The target is a DUF4326 domain-containing protein from Parafrankia.

Target sequence: MTSPTRITVYPRRRKAAAGTLNVTRIGRYGNPFLVDEHGQDKAVRLHAAWLVGAGPDSYPNGKRKFHLSRSWVLANLAPVATAPYVGCTCDPDEPCHADTLIRLATREVA

Starting nanobody, numbered sequentially along the chain: QVQLQESGGGLVQPGGSLRLSCAASGTIYNMDFMGWYRQAPGKERELVASILGRNLIVYAESVEGRFTISRDNVKNTLYLQMNSLKPEDTAMYYCRDYNTNSWGQGTQVTVSS

The two are predicted to dock like this:
């Protein structure tokens, strides 16, 4: 089974490729660490550290009615592993929390 | 199915250094998804550092710049180089394999005058 491809999604400009799992903050796979507060690189590192145990389990997700929960993400890595595409709004050549999700979901077994 | 054994802990003065090792045995896939955690008395266990695949290493903010995580896939050993140790680094240190969610028994690090 092939690993997911990370792609950039443009929600206001065009439809994403069929089978794209959207990992922006519109859903529960979003990164609670904002790029505007931390910069791109640090936001990605904080997200990764969070998923492996740094800090509280959950954070509010702006005005949305659900929190972003580490426990939920870890319990829901299977959809990430099986999606043909994993989509975020980051530029293609930037580090992105989508990369971390894919790494965790598809961890290699030798 | 993975057994993890930490070593290298001990008593050290503030400003000193220690290197922790975590030897992995049993059904080992690789050391590319491993981490160090610590727990001081009366506190919750907290992340220290993790390797999350070939190109992603993360550190807790409190140890960044002072601690270095590394591994040796030939020896199936994870390392934590701890420099500029402070009394607040005093804790039981555990290694973790994310692939099997396995933990070691821990090694004590005590930083005291």
């Amino acid at each position: 089974m092939t690993s997911p491809t990370r792609i950039t999604v443009y929600p206001r400009r065009r439809k994403a490729a069929a089978g794209t799992l959207n990992v922006t903050r519109i859903g529960r796979y979003g990164n609670p660490f904002l790029v505007d507060e931390h910069g791109q690189d640090k936001a990605v590192r904080l997200h990764a550290a969070w998923l492996v145990g740094a800090g509280p389990d959950s954070y509010p997700n702006g005005k949305r009615k659900f929190h972003l929960s580490r426990s939920w993400v870890l319990a829901n890595l299977a959809p990430v592993a099986t999606a043909p595409y994993v989509g975020c709004t980051c530029d293609p050549d930037e580090p992105c929390h989508a990369d971390t999700l894919i790494r965790l979901a598809t961890r290699e077994v030798a | 199915q993975v057994q993890l054994q930490e070593s290298g802990g001990g008593l050290v003065q503030p400003g000193g250094s220690l290197r922790l090792s975590c030897a992995a045995s049993g059904t080992i896939y690789n050391m590319d998804f491993m981490g160090w955690y610590r727990q001081a008395p009366g506190k919750e266990r907290e992340l220290v550092a993790s390797i999350l695949g070939r190109n992603l290493i993360v550190y807790a903010e409190s140890v960044e710049g002072r601690f270095t995580i590394s591994r040796d896939n030939v020896k199936n050993t994870l390392y934590l180089q701890m420099n500029s140790l402070k009394p607040e680094d005093t804790a039981m240190y555990y290694c973790r394999d994310y692939n099997t969610n396995s933990w070691g028994q821990g090694t004590q690090v005590t930083v005291s005058s």

All structures and binding effects here come from computer predictions, not from laboratory measurements.

## Positions 29 and 56

In the computational model, does Y29R+L56F tighten or loosen the complex? It tightens it greatly. In the binder's CDR1 loop, Y29 has no lasting contact, whereas R29 rests against the target's E108. In CDR2, L56 only grazes the target's A48, T100 and R103, while F56 lies against V44, R45, A48 and R103. The broad ring probably covers this helical surface better, but the substitutions arrive together, so neither can claim the gain alone. The mutant becomes the current lead.

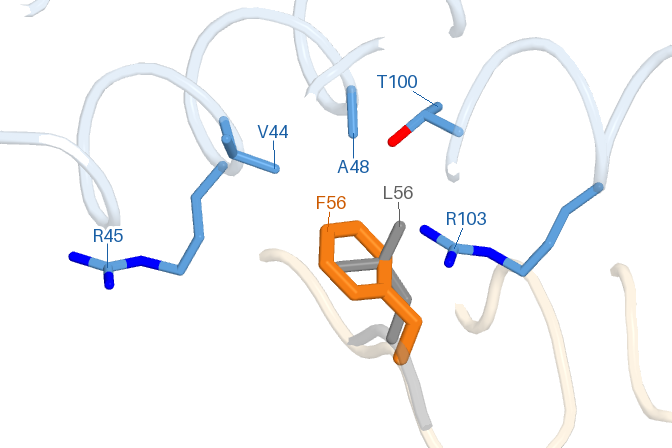
L56F, with the old side chain in gray, the new one in orange, and target residues V44, R45, A48, T100 and R103 in blue. Throughout, dashed lines are the polar contacts of just the one model drawn; the description keeps to bonds found in a majority of the models.

## Position 57

With I57S, would the binder be expected to hold the target more firmly? Yes, more firmly. Neither side chain at this CDR2 position keeps a steady contact, so the effect seems indirect. Elsewhere, the binder's R29 gains a hydrogen bond to the backbone of target E108, and its F33 reaches target L104. S57 joins the current lead.

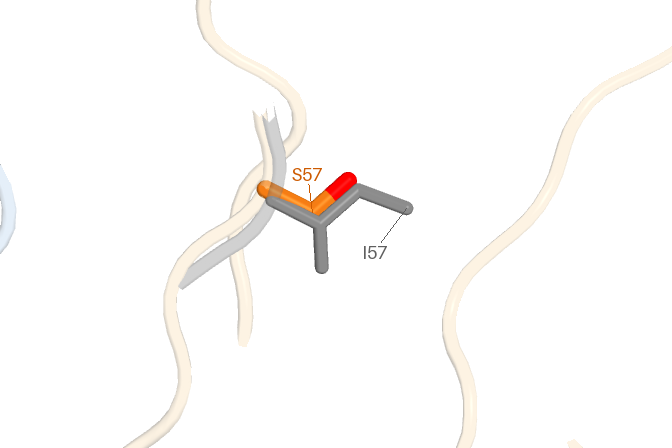
I57S, with no target residue near enough to be drawn.

## Positions 29 and 56 again

Does R29Y+F56Q sacrifice predicted binding strength? Yes, a great deal. The mutant gives up the arginine that bonds to the backbone of target E108 and the ring that covers V44, R45, A48 and R103. The model cannot place it reliably, so there are no new contacts to read and no way to divide the blame. The current lead stays.

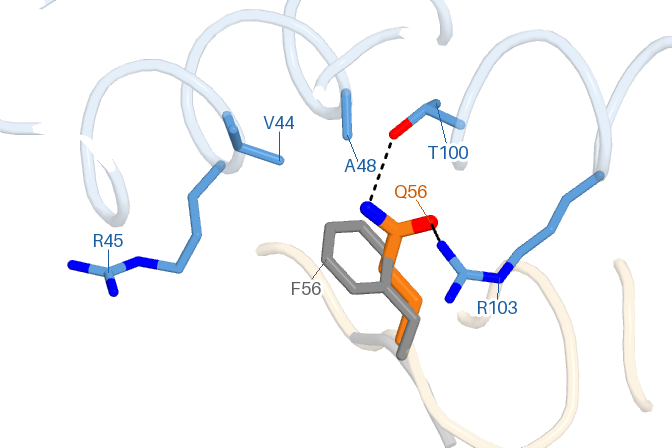
F56Q beside target residues V44, R45, A48, T100 and R103.

## Position 58

Does the V58I mutant lose predicted affinity? No, affinity is roughly preserved. In CDR2, V58 sits against the target's R45 and A49, and isoleucine keeps both while adding A48. The site apparently has room for one more carbon without rewarding it, and the current lead keeps valine.

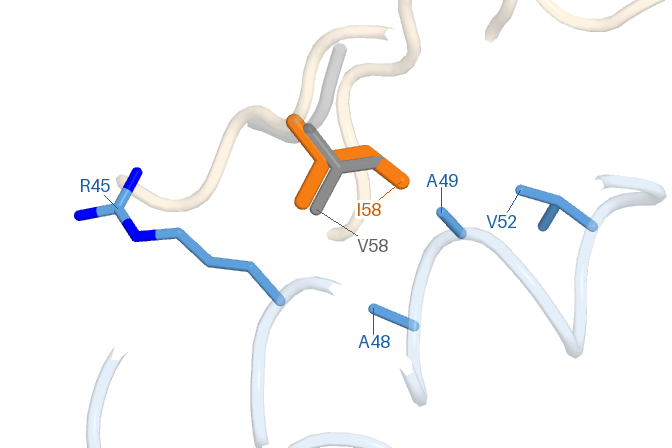
V58I beside target residues R45, A48, A49 and V52.

## Position 99

Does N99R tighten or loosen the modelled complex? It tightens it. In CDR3, N99 only brushes R107 and E108 in the target's C-terminal tail. R99 lies along both and forms a hydrogen bond to the R107 backbone, probably helped by its greater reach.

CDR1 also engages the end of the tail. The binder's R29 now meets V109, N30 bonds to the backbone of A110, and F33 trades L104 for A110. This mutant becomes the current lead.

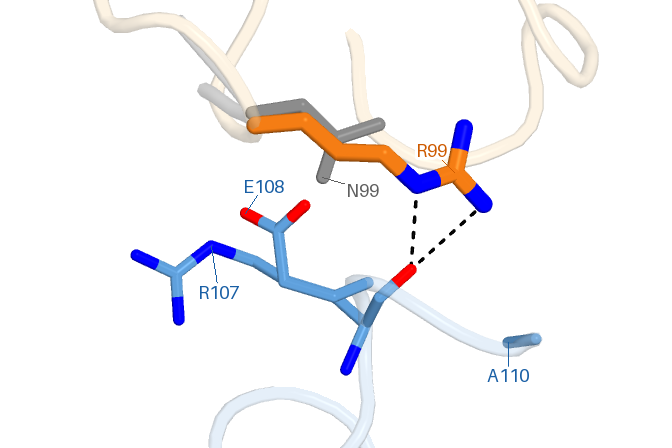
N99R beside target residues R107, E108 and A110.

## Position 53

Would G53N give the binder a firmer predicted hold? No, a far weaker one. Asparagine at this CDR2 position skims the target's R103, just as glycine does, but the binder shifts. Its T27 and R29 pick up target R107 and its F33 finds V52, while the R29–V109, N30–A110 and F33–R107 contacts disappear. Perhaps the loop needs glycine's small size or backbone freedom. G53 stays.

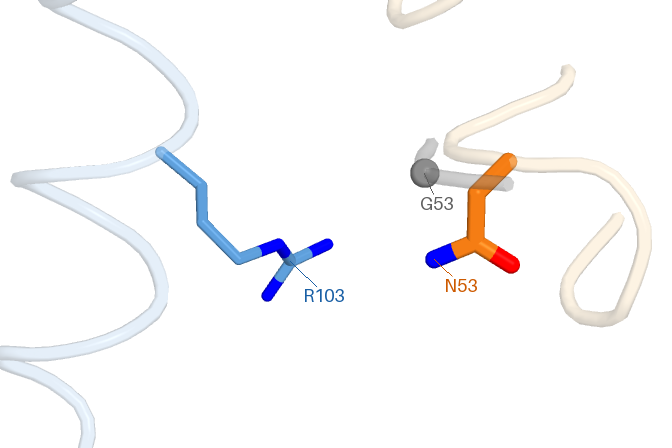
G53N near target R103, with the old binder overlaid on the new pose.

## Position 52

Does L52D cost binding strength in the model? Yes, heavily. The binder's L52, in CDR2, nestles against the target's A48 and V52, and its backbone bonds to R103. Aspartate instead forms a salt bridge with target R45, with the binder docked differently. A charge is likely a poor match for the nonpolar patch that leucine covers, and the salt bridge does not compensate. L52 is retained.

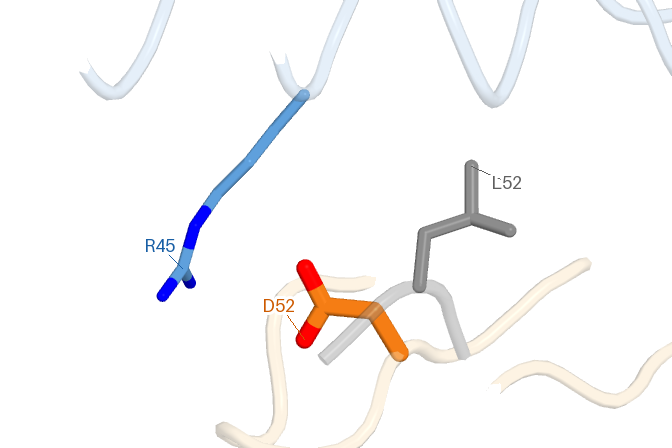
L52D with target R45, the old binder superimposed on the new pose.

## Positions 56 and 99

Does the F56N+R99K mutant lose computed affinity? Yes, much of it, and no dependable binding arrangement emerges. Asparagine lacks the broad face that F56 presents to the target's V44, R45, A48 and R103. Lysine keeps the charge of R99 but lacks its flat, multiply hydrogen-bonding tip, which may matter beside target R107 and E108. Either substitution could be responsible, and neither is kept.

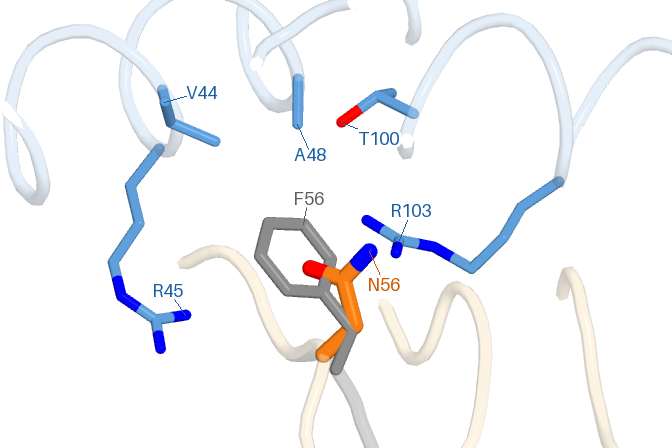
F56N among target residues V44, R45, A48, T100 and R103, with the mutant overlaid on the earlier design's pose.

## Positions 29 and 33

In the model, does R29Y+F33M tighten or loosen the complex? It loosens it. Y29 touches the target's E108, where R29 touches V109. In CDR1, F33 spans target R103, R107 and A110, whereas the flexible methionine keeps only R103 and adds L104. The binder also loses the N30 bond to A110, the F56 contact with R103, and a salt bridge from its framework E61 to target K42. This pair alone cannot show which substitution does the harm. The current lead stands.

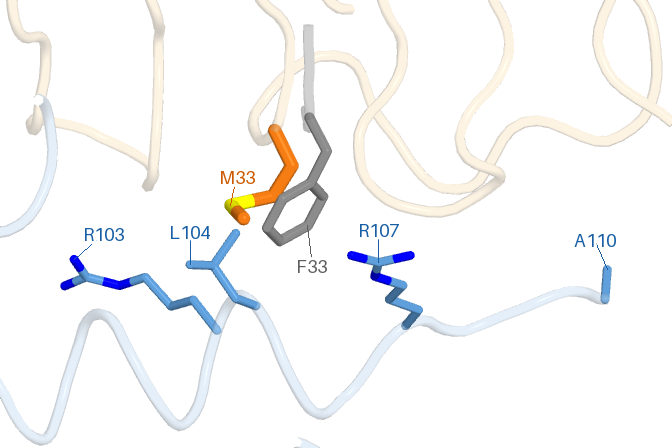
F33M beside target residues R103, L104, R107 and A110.

## Position 29

With R29Y alone, would the predicted grip be firmer? No, it is less firm. Tyrosine touches the target's V109 and A110, and the binder's R99 gains a bond to the E108 backbone. Yet the binder's N30 and F33 both let go of A110, so arginine may leave its neighbours better placed on the tail. Since R29Y is a setback by itself, the previous loss cannot simply be pinned on F33M. R29 stays.

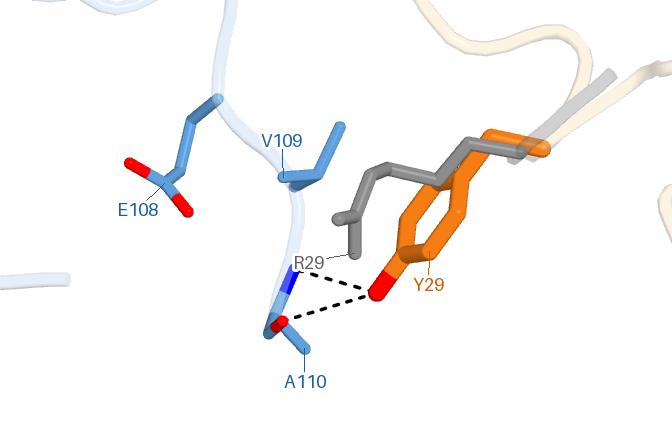
R29Y beside target residues E108, V109 and A110.

## Positions 33 and 53

Does F33Y+G53D sacrifice modelled binding strength? Yes, severely. D53 presses against the target's R103 and forms a salt bridge with it. Y33 keeps target R107 but exchanges R103 and A110 for L104. Meanwhile the binder's R29, N30 and E61 lose V109, A110 and K42, respectively. The result fits a preference for glycine at 53, though the tyrosine hydroxyl may also contribute. Neither substitution is carried forward.

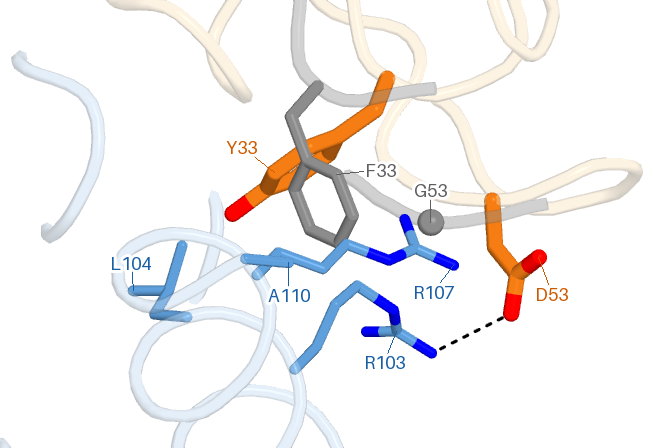
F33Y+G53D beside target residues R103, L104, R107 and A110.

## Position 33

Does the F33Q mutant lose predicted affinity? Yes, by a wide margin. Of the phenylalanine's target partners, R103, R107 and A110, glutamine retains only R107. The binder's R29 and N30 release the tail, and its E61 loses the salt bridge to K42. A flexible amide seems a poor substitute for a flat, nonpolar ring against the arginine side chains. F33 remains.

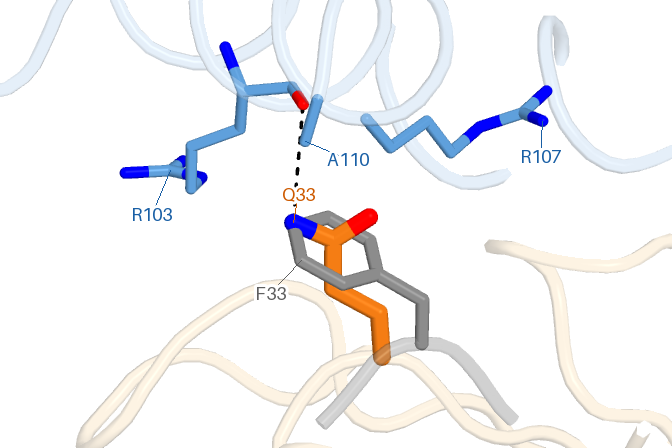
F33Q beside target residues R103, R107 and A110.

## Position 58 again

Does V58Y tighten or loosen the computed complex? It loosens it sharply. In the current lead, V58 touches the target's R45, A48 and A49, whereas tyrosine meets A49 and A54 and the binder moves. New contacts form, including binder L47 with target G53 and binder F33 with target L104, but CDR1 loses R107, V109 and A110. Since isoleucine is tolerated here, the ring is probably too bulky. Valine stays.

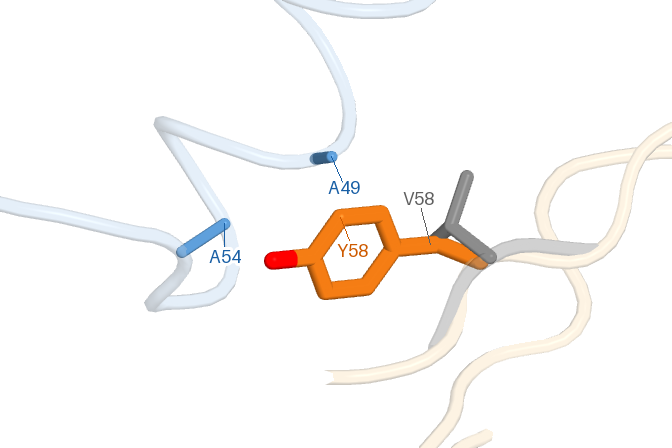
V58Y beside target residues A49 and A54, with the old binder overlaid on the new pose.

## Position 50

Would S50T be expected to make the binder hold on more firmly? No, less firmly. In CDR2, S50 makes only glancing contact with the target's V52. Threonine makes fuller contact, but the binder's F56 loses target V44. The added methyl may nudge the loop, although the contacts do not settle the cause. The current lead keeps serine.

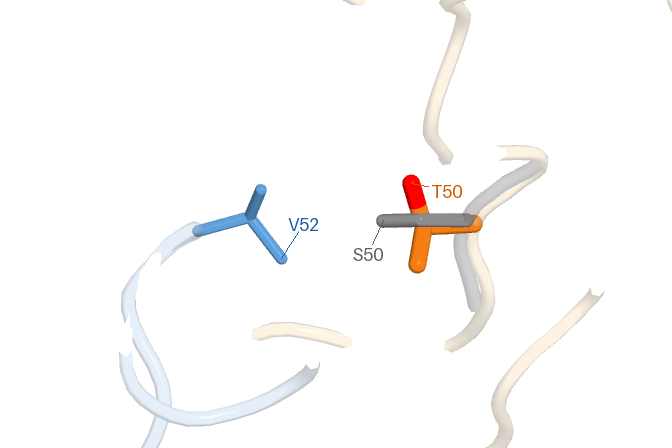
S50T beside target V52.

## A second look at position 33

Does F33T give up predicted binding strength? Yes, a large amount. Threonine keeps no stable contact with the target, presumably being too short to span R103, R107 and A110 as phenylalanine does. The binder's R29 and N30 also lose V109 and A110, and its F56 loses R103. The substitution is not adopted.

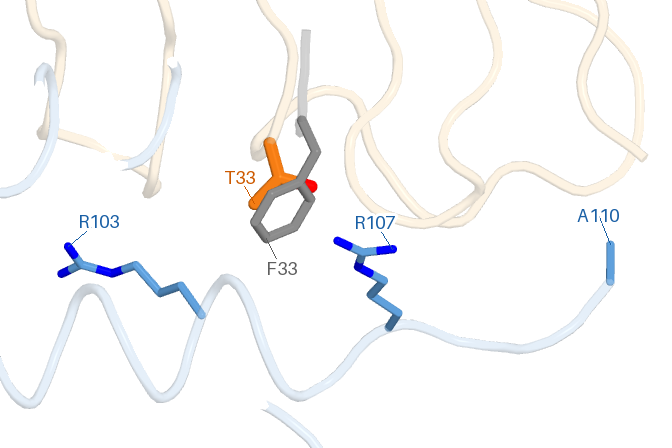
F33T with target residues R103, R107 and A110.

## Back to position 33

Does the F33H mutant lose affinity in the model? Yes, drastically, and its placement on the target is too uncertain to interpret. Histidine is aromatic, but it is smaller and more polar than phenylalanine. A ring alone is therefore probably not enough against the target's R103, R107 and A110. F33 is kept.

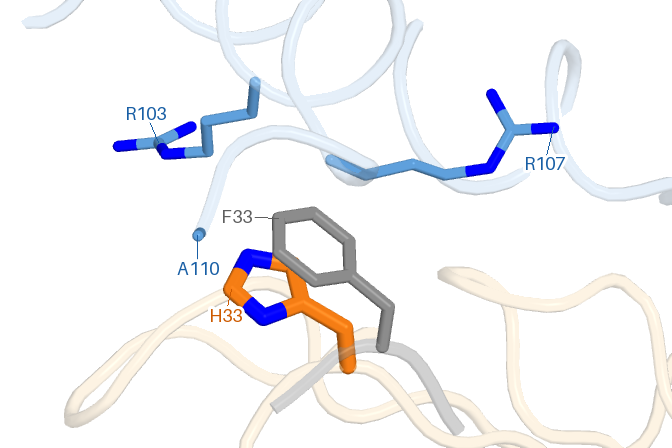
F33H with target residues R103, R107 and A110.

## Position 30

Does N30F tighten or loosen the predicted complex? It loosens it considerably. In CDR1, N30 forms a hydrogen bond to the backbone of A110, the target's last residue. A phenylalanine side chain cannot make such a bond, and it finds no lasting contact instead. The binder's R29 also loses V109 and its R99 loses E108, suggesting that the asparagine helps hold the tail in place. N30 stays.

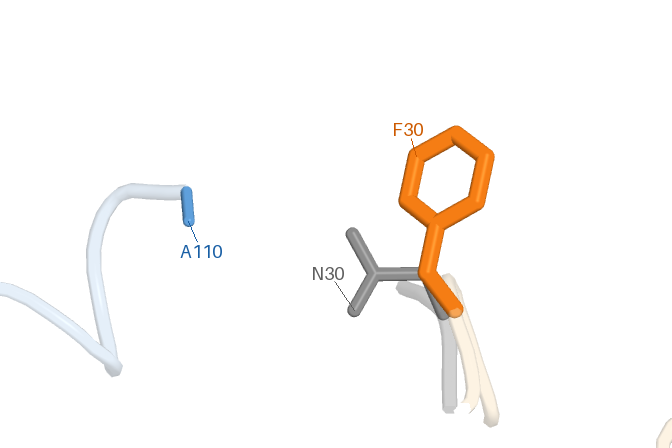
N30F with target A110.

## What the predictions favor

The best design carries Y29R+L56F+I57S+N99R and is predicted to bind far more strongly than the starting nanobody.

Final sequence: QVQLQESGGGLVQPGGSLRLSCAASGTIRNMDFMGWYRQAPGKERELVASILGRNFSVYAESVEGRFTISRDNVKNTLYLQMNSLKPEDTAMYYCRDYRTNSWGQGTQVTVSS

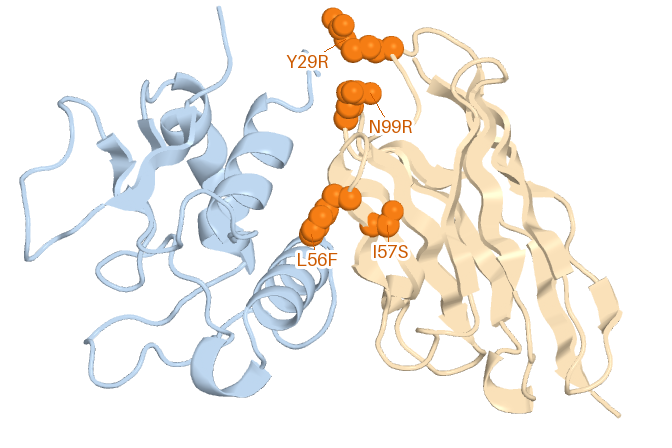
The whole final complex, with the target in pale blue, the binder in pale orange, and side chains that differ from the start as orange spheres.

On the target's helical face, the predictions favor nonpolar side chains of the right size. The binder's F56 covers V44, R45, A48 and R103, its L52 covers A48 and V52, and valine or isoleucine suits position 58 over R45, A48 and A49. The binder's Y37, L47 and Y98, never varied, also gather around target V52, and its E61 pairs with K42. Serine is favored over isoleucine at 57, whose backbone bonds to target R45 in the final model.

Toward the target's C-terminus, the predictions favor phenylalanine at binder position 33, against R103, R107 and A110, with long or polar side chains nearby. The binder's R29 meets V109, N30 bonds to the A110 backbone, and R99 lies along R107 and E108 while bonding to the R107 backbone.

The models argue against enlarging the binder's S50 or G53, placing a bulky ring at 30 or 58, returning to tyrosine at 29, or putting smaller polar residues at 33. Polar replacements at 56 also fare badly, though only tested in pairs. Both mutants that add an aspartate gain a salt bridge to a target arginine yet are predicted to bind far more weakly, so a new contact is best judged by whether the hold on the helices and the tail survives it.